Reading a nanobody interface with a SiaC family protein

A tryptophan flanked by acidic side chains marks this site on the target, a SiaC family regulatory phosphoprotein domain-containing protein from Bacteroidales.

Target sequence: MVNEEKITELADLYIPATTETPEIKCEINSGRIMMVGNLIPSDPQSFLAPVNRWLQSYAANYSPKTITVEFYLTFINGCSEHHLGKFLKHLEDIHLNGLPVRVICHYENEDLDMKEWGKDLSLALRMPIELIEIN

Starting nanobody sequence: QLQLVESGGGLVQAGGSLRLSCTASGSIGLVGWFRQGPGKEREFVAYIRIALGITYYADSVKGRFTISRDNAKNTLYLQMNSLKSEDTAVYYCAANFYRRRGRADVWGKGTRVTVSS

Predicted starting complex, target first:
Amino acid sequence: MVNEEKITELADLYIPATTETPEIKCEINSGRIMMVGNLIPSDPQSFLAPVNRWLQSYAANYSPKTITVEFYLTFINGCSEHHLGKFLKHLEDIHLNGLPVRVICHYENEDLDMKEWGKDLSLALRMPIELIEIN
Amino acid sequence: QLQLVESGGGLVQAGGSLRLSCTASGSIGLVGWFRQGPGKEREFVAYIRIALGITYYADSVKGRFTISRDNAKNTLYLQMNSLKSEDTAVYYCAANFYRRRGRADVWGKGTRVTVSS
């Protein structure tokens, strides 16, 4: 007899910040994903992989009212931007398949390049993207 | 280490067309073109954000220049149509840049474009 009823329990994800990688919180009860700090790891695909796996499992097994993604990123290097973009495309797919997603991009006053990145996200993606200036 | 190699520059008559290429040796997220004309500061031309597919053009080139890519070859193209003498410049490919801060992680060595009347 094969038992296929094993339930993989998803837990909140916490990754502490370093000088090169952000603090990450993914919370089951609130449906919040939060990234704070610099995103400049040498291997951004590997760094984001647990976040992508968490998101995939969360979207498959939970029905929050909304998934809310909050960015407080101060610096994103180019390879990280590519892989963060893929993560955002994954969120877009979730949103378009009926599980609402919204993204909040916080950018520092005078960081016009980060503001431009946030505007480009809003133009490129078919999900709510909010831009909030921080002083 | 990421490297960028431009090609496709040359001499072309005003009103003509030219296509520049930029081949990257590694993964890139934001890539684009800058140019420096005689006696001028380097200026932004166009960019693409690879994962998002979003493009953006300086006002001076909108409607005349088109940026595109070939992901299989890791190559970015700049199609330049309706060329003017003002487009004469050395054209640089740049990756992971802050265009308002004038900095980039990687610059190509440039390719010269000369538009003659």
């Amino acid at each position: 007899m094969v038992n296929e009823e094993k339930i993989t329990e998803l837990a909140d994800l916490y990754i502490p910040a370093t000088t090169e990688t952000p603090e990450i919180k993914c919370e089951i009860n609130s449906g919040r994903i939060m990234m704070v700090g610099n995103l400049i790891p040498s291997d951004p695909q590997s760094f984001l992989a647990p976040v992508n796996r968490w998101l995939q499992s969360y979207a498959a097994n939970y029905s929050p009212k909304t998934i809310t993604v909050e960015f407080y990123l101060t610096f994103i290097n180019g390879c990280s931007e590519h892989h963060l973009g893929k993560f955002l495309k994954h969120l877009e797919d979730i949103h378009l398949n009926g599980l609402p997603v919204r993204v909040i991009c916080h950018y520092e006053n005078e960081d016009l390049d980060m503001k431009e990145w946030g505007k480009d996200l809003s133009l490129a993606l078919r999900m709510p993207i909010e831009l909030i200036e921080i002083n | 280490q990421l490297q960028l190699v431009e090609s496709g520059g040359g001499l072309v008559q005003a009103g003509g067309s030219l296509r520049l290429s930029c081949t990257a040796s590694g993964s890139i997220g934001l890539v684009g073109w800058f140019r420096q004309g005689p006696g001028k500061e380097r200026e932004f031309v166009a960019y693409i954000r690879i994962a998002l597919g979003i493009t953006y053009y300086a006002d001076s080139v909108k409607g005349r220049f088109t940026i595109s890519r070939d992901n299989a070859k890791n190559t970015l193209y700049l199609q330049m149509n309706s060329l003017k003498s003002e487009d004469t410049a050395v054209y640089y490919c740049a990756a992971n840049f802050y265009r308002r801060r004038g900095r980039a992680d990687v610059w190509g060595k440039g390719t010269r474009v000369t538009v003659s009347s």

Numbering runs sequentially along each chain, without an antibody scheme. The target's Trp117 shares a helix with Asp113, Glu116 and Asp120, followed by a hydrophobic patch around Leu121. Another helical stretch, Gly78 to Lys89, also lines the site.

All structures and outcomes here are computed, so experiments might show otherwise. Each variant is made from, and compared with, the incumbent, the best design so far.

Owing to tyrosine in place of the binder's Asn96, the predicted complex weakens greatly. Asparagine rests against the target's Gly78, where a large ring may not fit, although the variant cannot be placed reliably enough to tell. Asn96 stays.

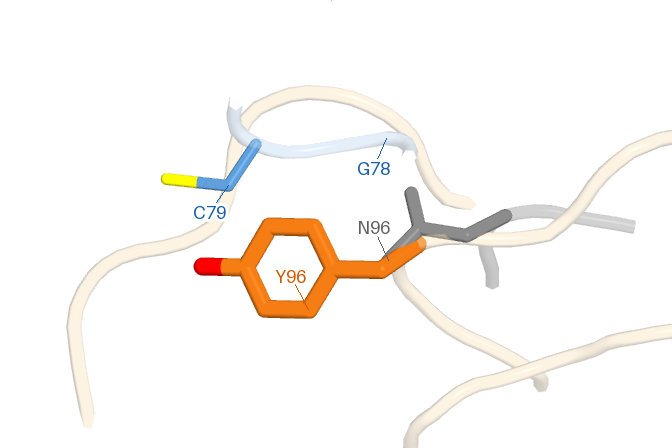
Tyrosine (orange) in place of Asn96 (gray), with target Gly78 and Cys79 (blue). Only one of the repeated predictions is pictured each time, with dashes for its possible hydrogen bonds; the text counts only contacts that most of the models share.

Checked in silico, serine in place of the binder's Gly29 looks like a major downgrade. Glycine's backbone hydrogen-bonds to that of target Gly78. Adding a side chain may disturb this close approach, but the variant's position is uncertain. Glycine is kept.

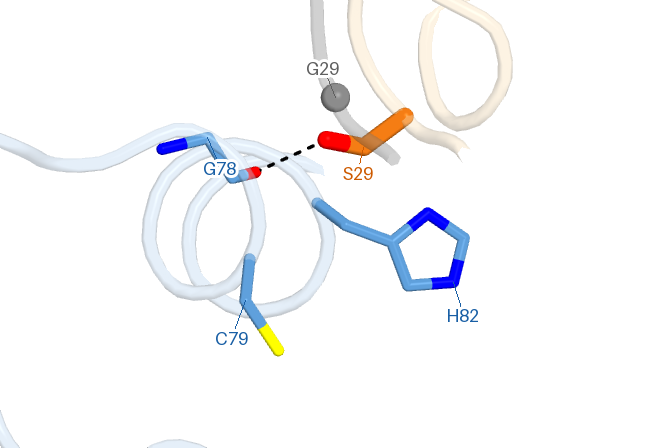
Serine in place of Gly29, with target Gly78, Cys79 and His82.

With phenylalanine in place of Arg49, the binder's predicted hold loosens sharply. Arginine forms salt bridges with target Glu81, Glu116 and Asp120 and lies against Trp117. No trustworthy arrangement emerges for the variant, plausibly because a neutral ring cannot balance those charges. Arg49 remains.

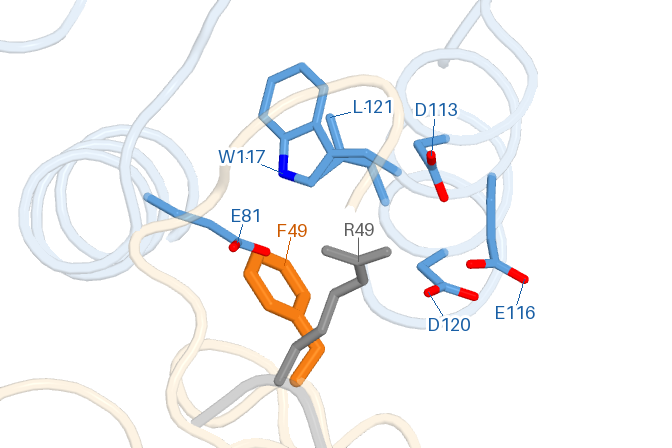
Phenylalanine in place of Arg49, overlaid on the earlier design's pose, with target Glu81, Glu116, Trp117 and Asp120.

Histidine in place of the binder's Leu30 weakens the modelled complex greatly and is dropped. Leucine only grazes target Glu81, and the variant has no dependable placement, so the contacts do not explain the loss.

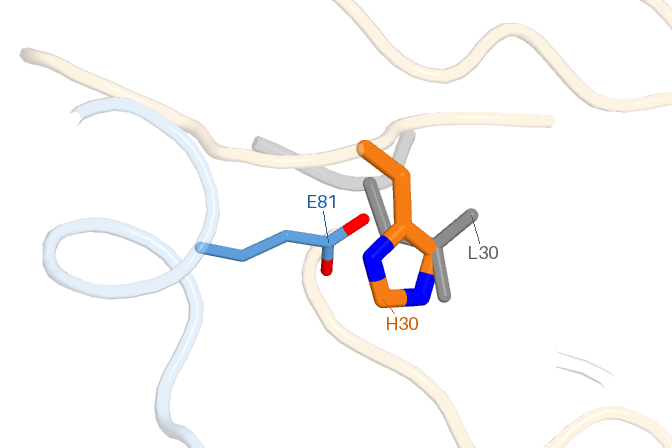
Histidine in place of Leu30, with target Glu81.

Tyrosine in place of the binder's Arg99 computes as a downgrade. Arginine makes a salt bridge with target Glu116 and a backbone hydrogen bond to Asp113. Tyrosine touches and hydrogen-bonds to Glu116 but offers no charge. The binder's Arg49 and Tyr47 also lose contact with that glutamate, suggesting that the disturbance spreads. Arg99 stays.

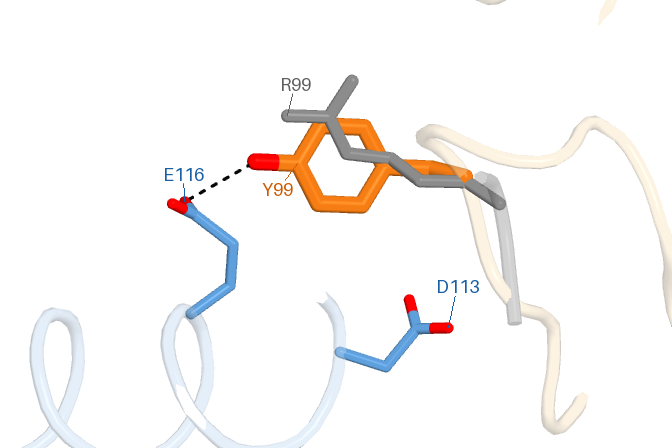
Tyrosine in place of Arg99, with target Asp113 and Glu116.

With histidine in place of Arg99, the binder's expected hold loosens drastically, and its position becomes uncertain. Histidine is shorter and mostly neutral, so it probably cannot reproduce the salt bridge to target Glu116. The starting design remains the incumbent.

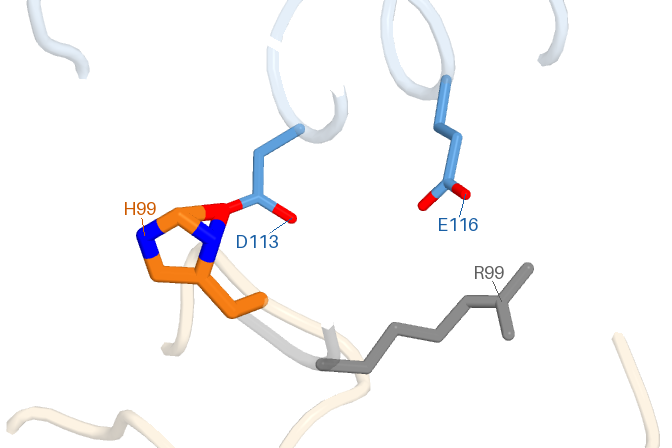
Histidine in place of Arg99, with target Asp113 and Glu116.

Owing to glutamate in place of the binder's Ala51, the predicted complex strengthens. Alanine simply sits against target His82 and Gly85. Glutamate hydrogen-bonds to His82, lies along Gly85 and Lys86, and makes a backbone hydrogen bond to Lys89. A longer, acidic side chain seems to suit this basic stretch, even though the binder's Ile50 loses touch with His82. This variant becomes the incumbent.

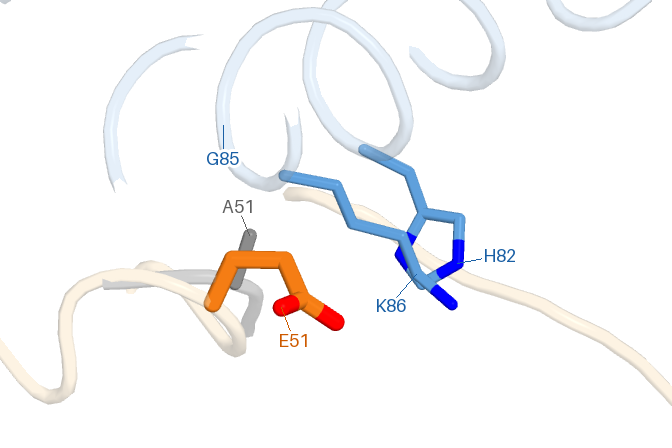
Glutamate in place of Ala51, with target His82, Gly85 and Lys86.

Checked in silico on this background, serine in place of the binder's Gly29 looks like a downgrade. Glycine now only brushes target Gly78, Glu81 and His82. Serine presses on Gly78 and His82, while the binder's Arg100 loses its hydrogen bond to the backbone of target Leu112. The added bulk may nudge the binder out of position, and Gly29 stays.

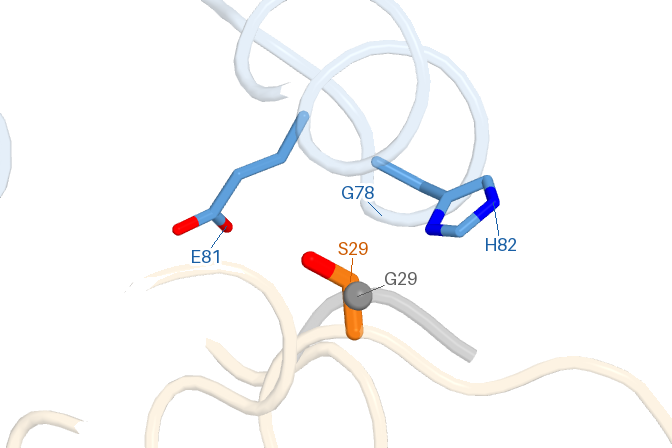
Serine in place of Gly29, with target Gly78, Glu81 and His82.

With serine in place of Glu51, the binder's modelled hold loosens greatly. Serine keeps the contacts with target Gly85 and Lys89 but loses the His82 hydrogen bond and the packing against Lys86. Polarity without reach or charge is apparently not enough. Glu51 is retained.

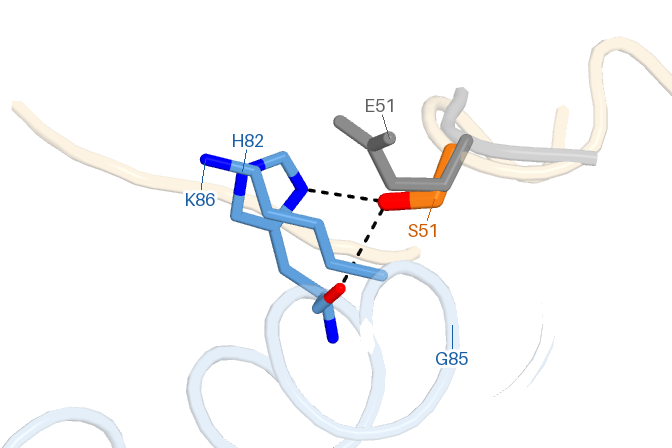
Serine in place of Glu51, with target His82, Gly85 and Lys86.

Tryptophan in place of the binder's Leu52 weakens the predicted complex. Leucine nestles against target Leu121, Ala124 and Leu125. Tryptophan keeps these and reaches Gly85, Leu88 and Lys89, but the binder's Glu51 comes away from target Gly85 and Lys86, and its Arg49 loses the salt bridge to target Glu116. The ring seems to gain contacts at its neighbours' expense. Leu52 stays.

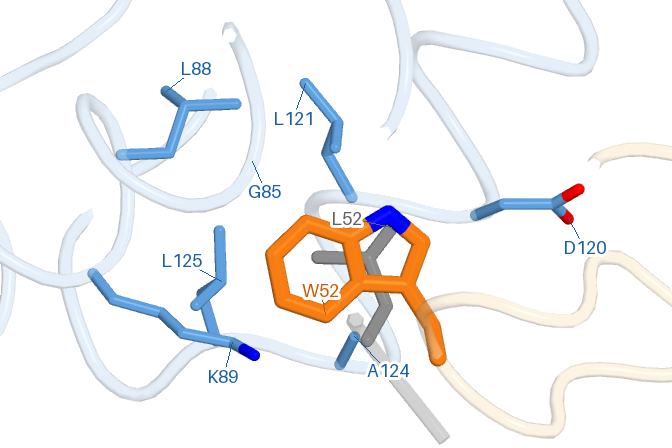
Tryptophan in place of Leu52, with target Gly85, Leu88, Lys89, Leu121, Ala124 and Leu125.

In silico, lysine in place of the binder's Ile54 looks like a severe downgrade. Isoleucine leans on target Asp120, Leu123 and Ala124. A charge may be costly on this largely nonpolar surface despite the nearby acid, though the variant's geometry is too uncertain to confirm that. Ile54 remains.

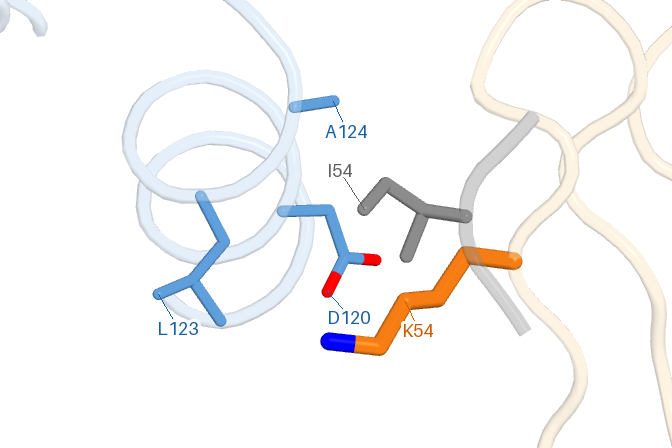
Lysine in place of Ile54, with target Asp120, Leu123 and Ala124.

With tyrosine in place of Arg100, the binder's predicted hold tightens. Arginine's salt bridges to target Asp113 and Glu116 disappear, as does its hydrogen bond to Leu112. Tyrosine still covers Leu112 and Asp113 and makes a backbone hydrogen bond to the latter. Meanwhile the binder's Arg101 gains a salt bridge and a backbone hydrogen bond to that aspartate, so the ring may seat the loop better. Tyr100 joins Glu51 in the incumbent.

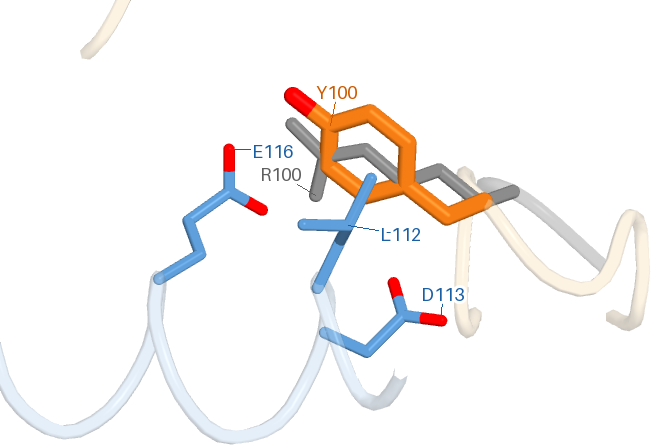
Tyrosine in place of Arg100, with target Leu112, Asp113 and Glu116.

Owing to lysine in place of the binder's Tyr100, the computed complex weakens. Contacts with target Leu112 and Asp113 persist, so they do not explain the drop. Farther away, the binder's Glu51 loses a salt bridge that it makes to target Lys89 in the incumbent, which may contribute. Tyr100 is kept.

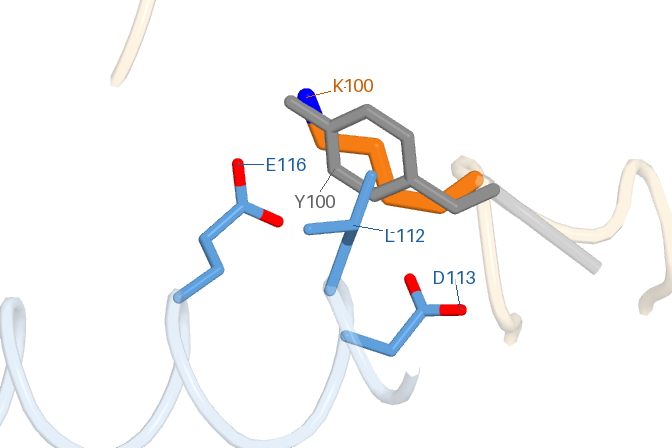
Lysine in place of Tyr100, with target Leu112, Asp113 and Glu116.

Checked in silico, aspartate in place of the binder's Asn96 looks like a wash. Both similarly sized residues rest on target Gly78. Together with the tyrosine result at this position, that suggests size matters more than charge here. The mutation is not carried forward.

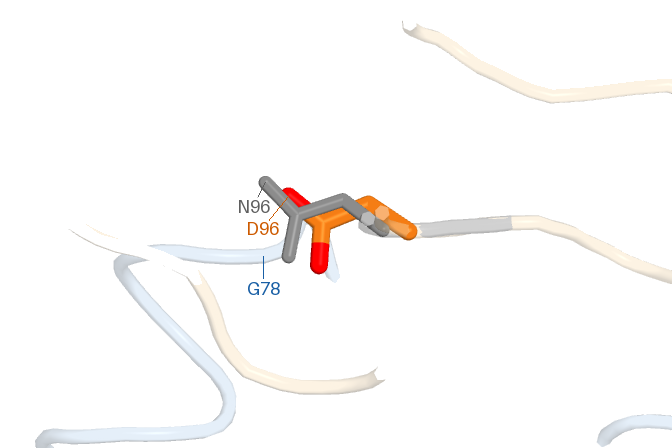
Aspartate in place of Asn96, with target Gly78.

With arginine in place of Tyr47, the binder's predicted hold loosens sharply. Tyrosine lies against target Glu116 and Asp120 and hydrogen-bonds to Asp120. Arginine trades this for salt bridges with both. Those acids already pair with binder arginines, so more charge may be poor compensation for the ring. Tyr47 stays.

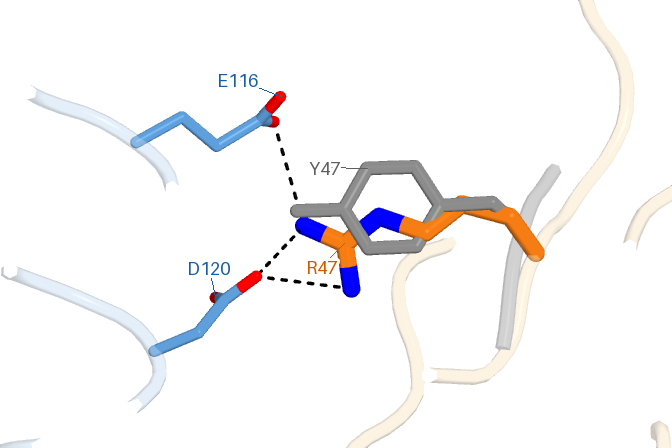
Arginine in place of Tyr47, with target Glu116 and Asp120.

Phenylalanine in place of the binder's Arg101 leaves the modelled complex about as strong as before. The backbone hydrogen bond to target Asp113 survives, while packing on Phe75 and salt bridges with Asp111 and Asp113 vanish. The backbone may therefore matter more here than the side chain. The incumbent keeps Arg101.

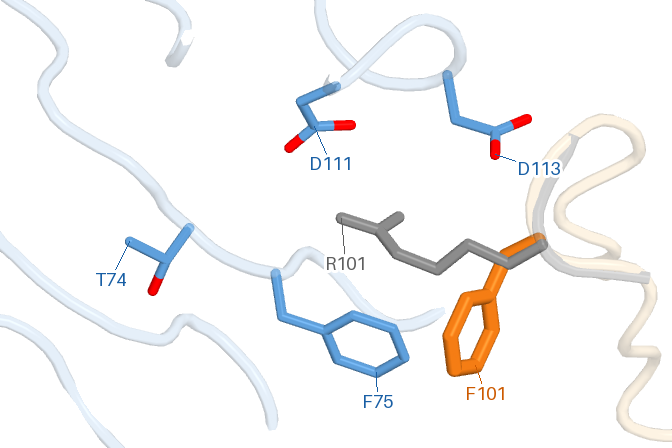
Phenylalanine in place of Arg101, with target Phe75, Asp111 and Asp113.

The best design overall carries glutamate in place of Ala51 and tyrosine in place of Arg100. It is predicted to bind far better than the start, and its interface is modelled with confidence.

Final nanobody sequence: QLQLVESGGGLVQAGGSLRLSCTASGSIGLVGWFRQGPGKEREFVAYIRIELGITYYADSVKGRFTISRDNAKNTLYLQMNSLKSEDTAVYYCAANFYRYRGRADVWGKGTRVTVSS

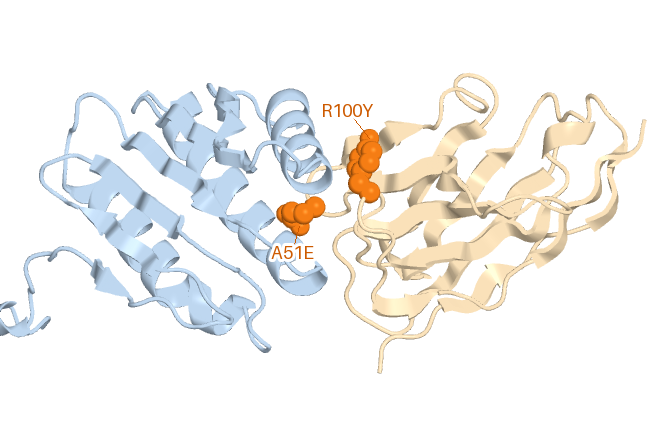
The final complex, with the target pale blue, the binder pale orange, and the changed side chains, Glu51 and Tyr100, as orange spheres.

The predictions favor a binder that matches charge locally. Its Arg49 and Arg99 answer the acids around target Trp117, while its Glu51 reaches target His82, Lys86 and Lys89. Tyrosines at binder positions 47 and 100 lie along the acidic helix, and medium-sized hydrophobic residues at 52 and 54 cover the patch around target Ala124. Near target Gly78 and Glu81, the binder fares best with glycine at 29, leucine at 30 and a compact residue at 96. Position 101 appears more tolerant.

The predictions disfavor extra bulk at binder positions 29, 52 and 96, and loss of charge at 49, 51 or 99. They also disfavor positive side chains at 47, 54 and 100, however inviting the target's nearby acids look.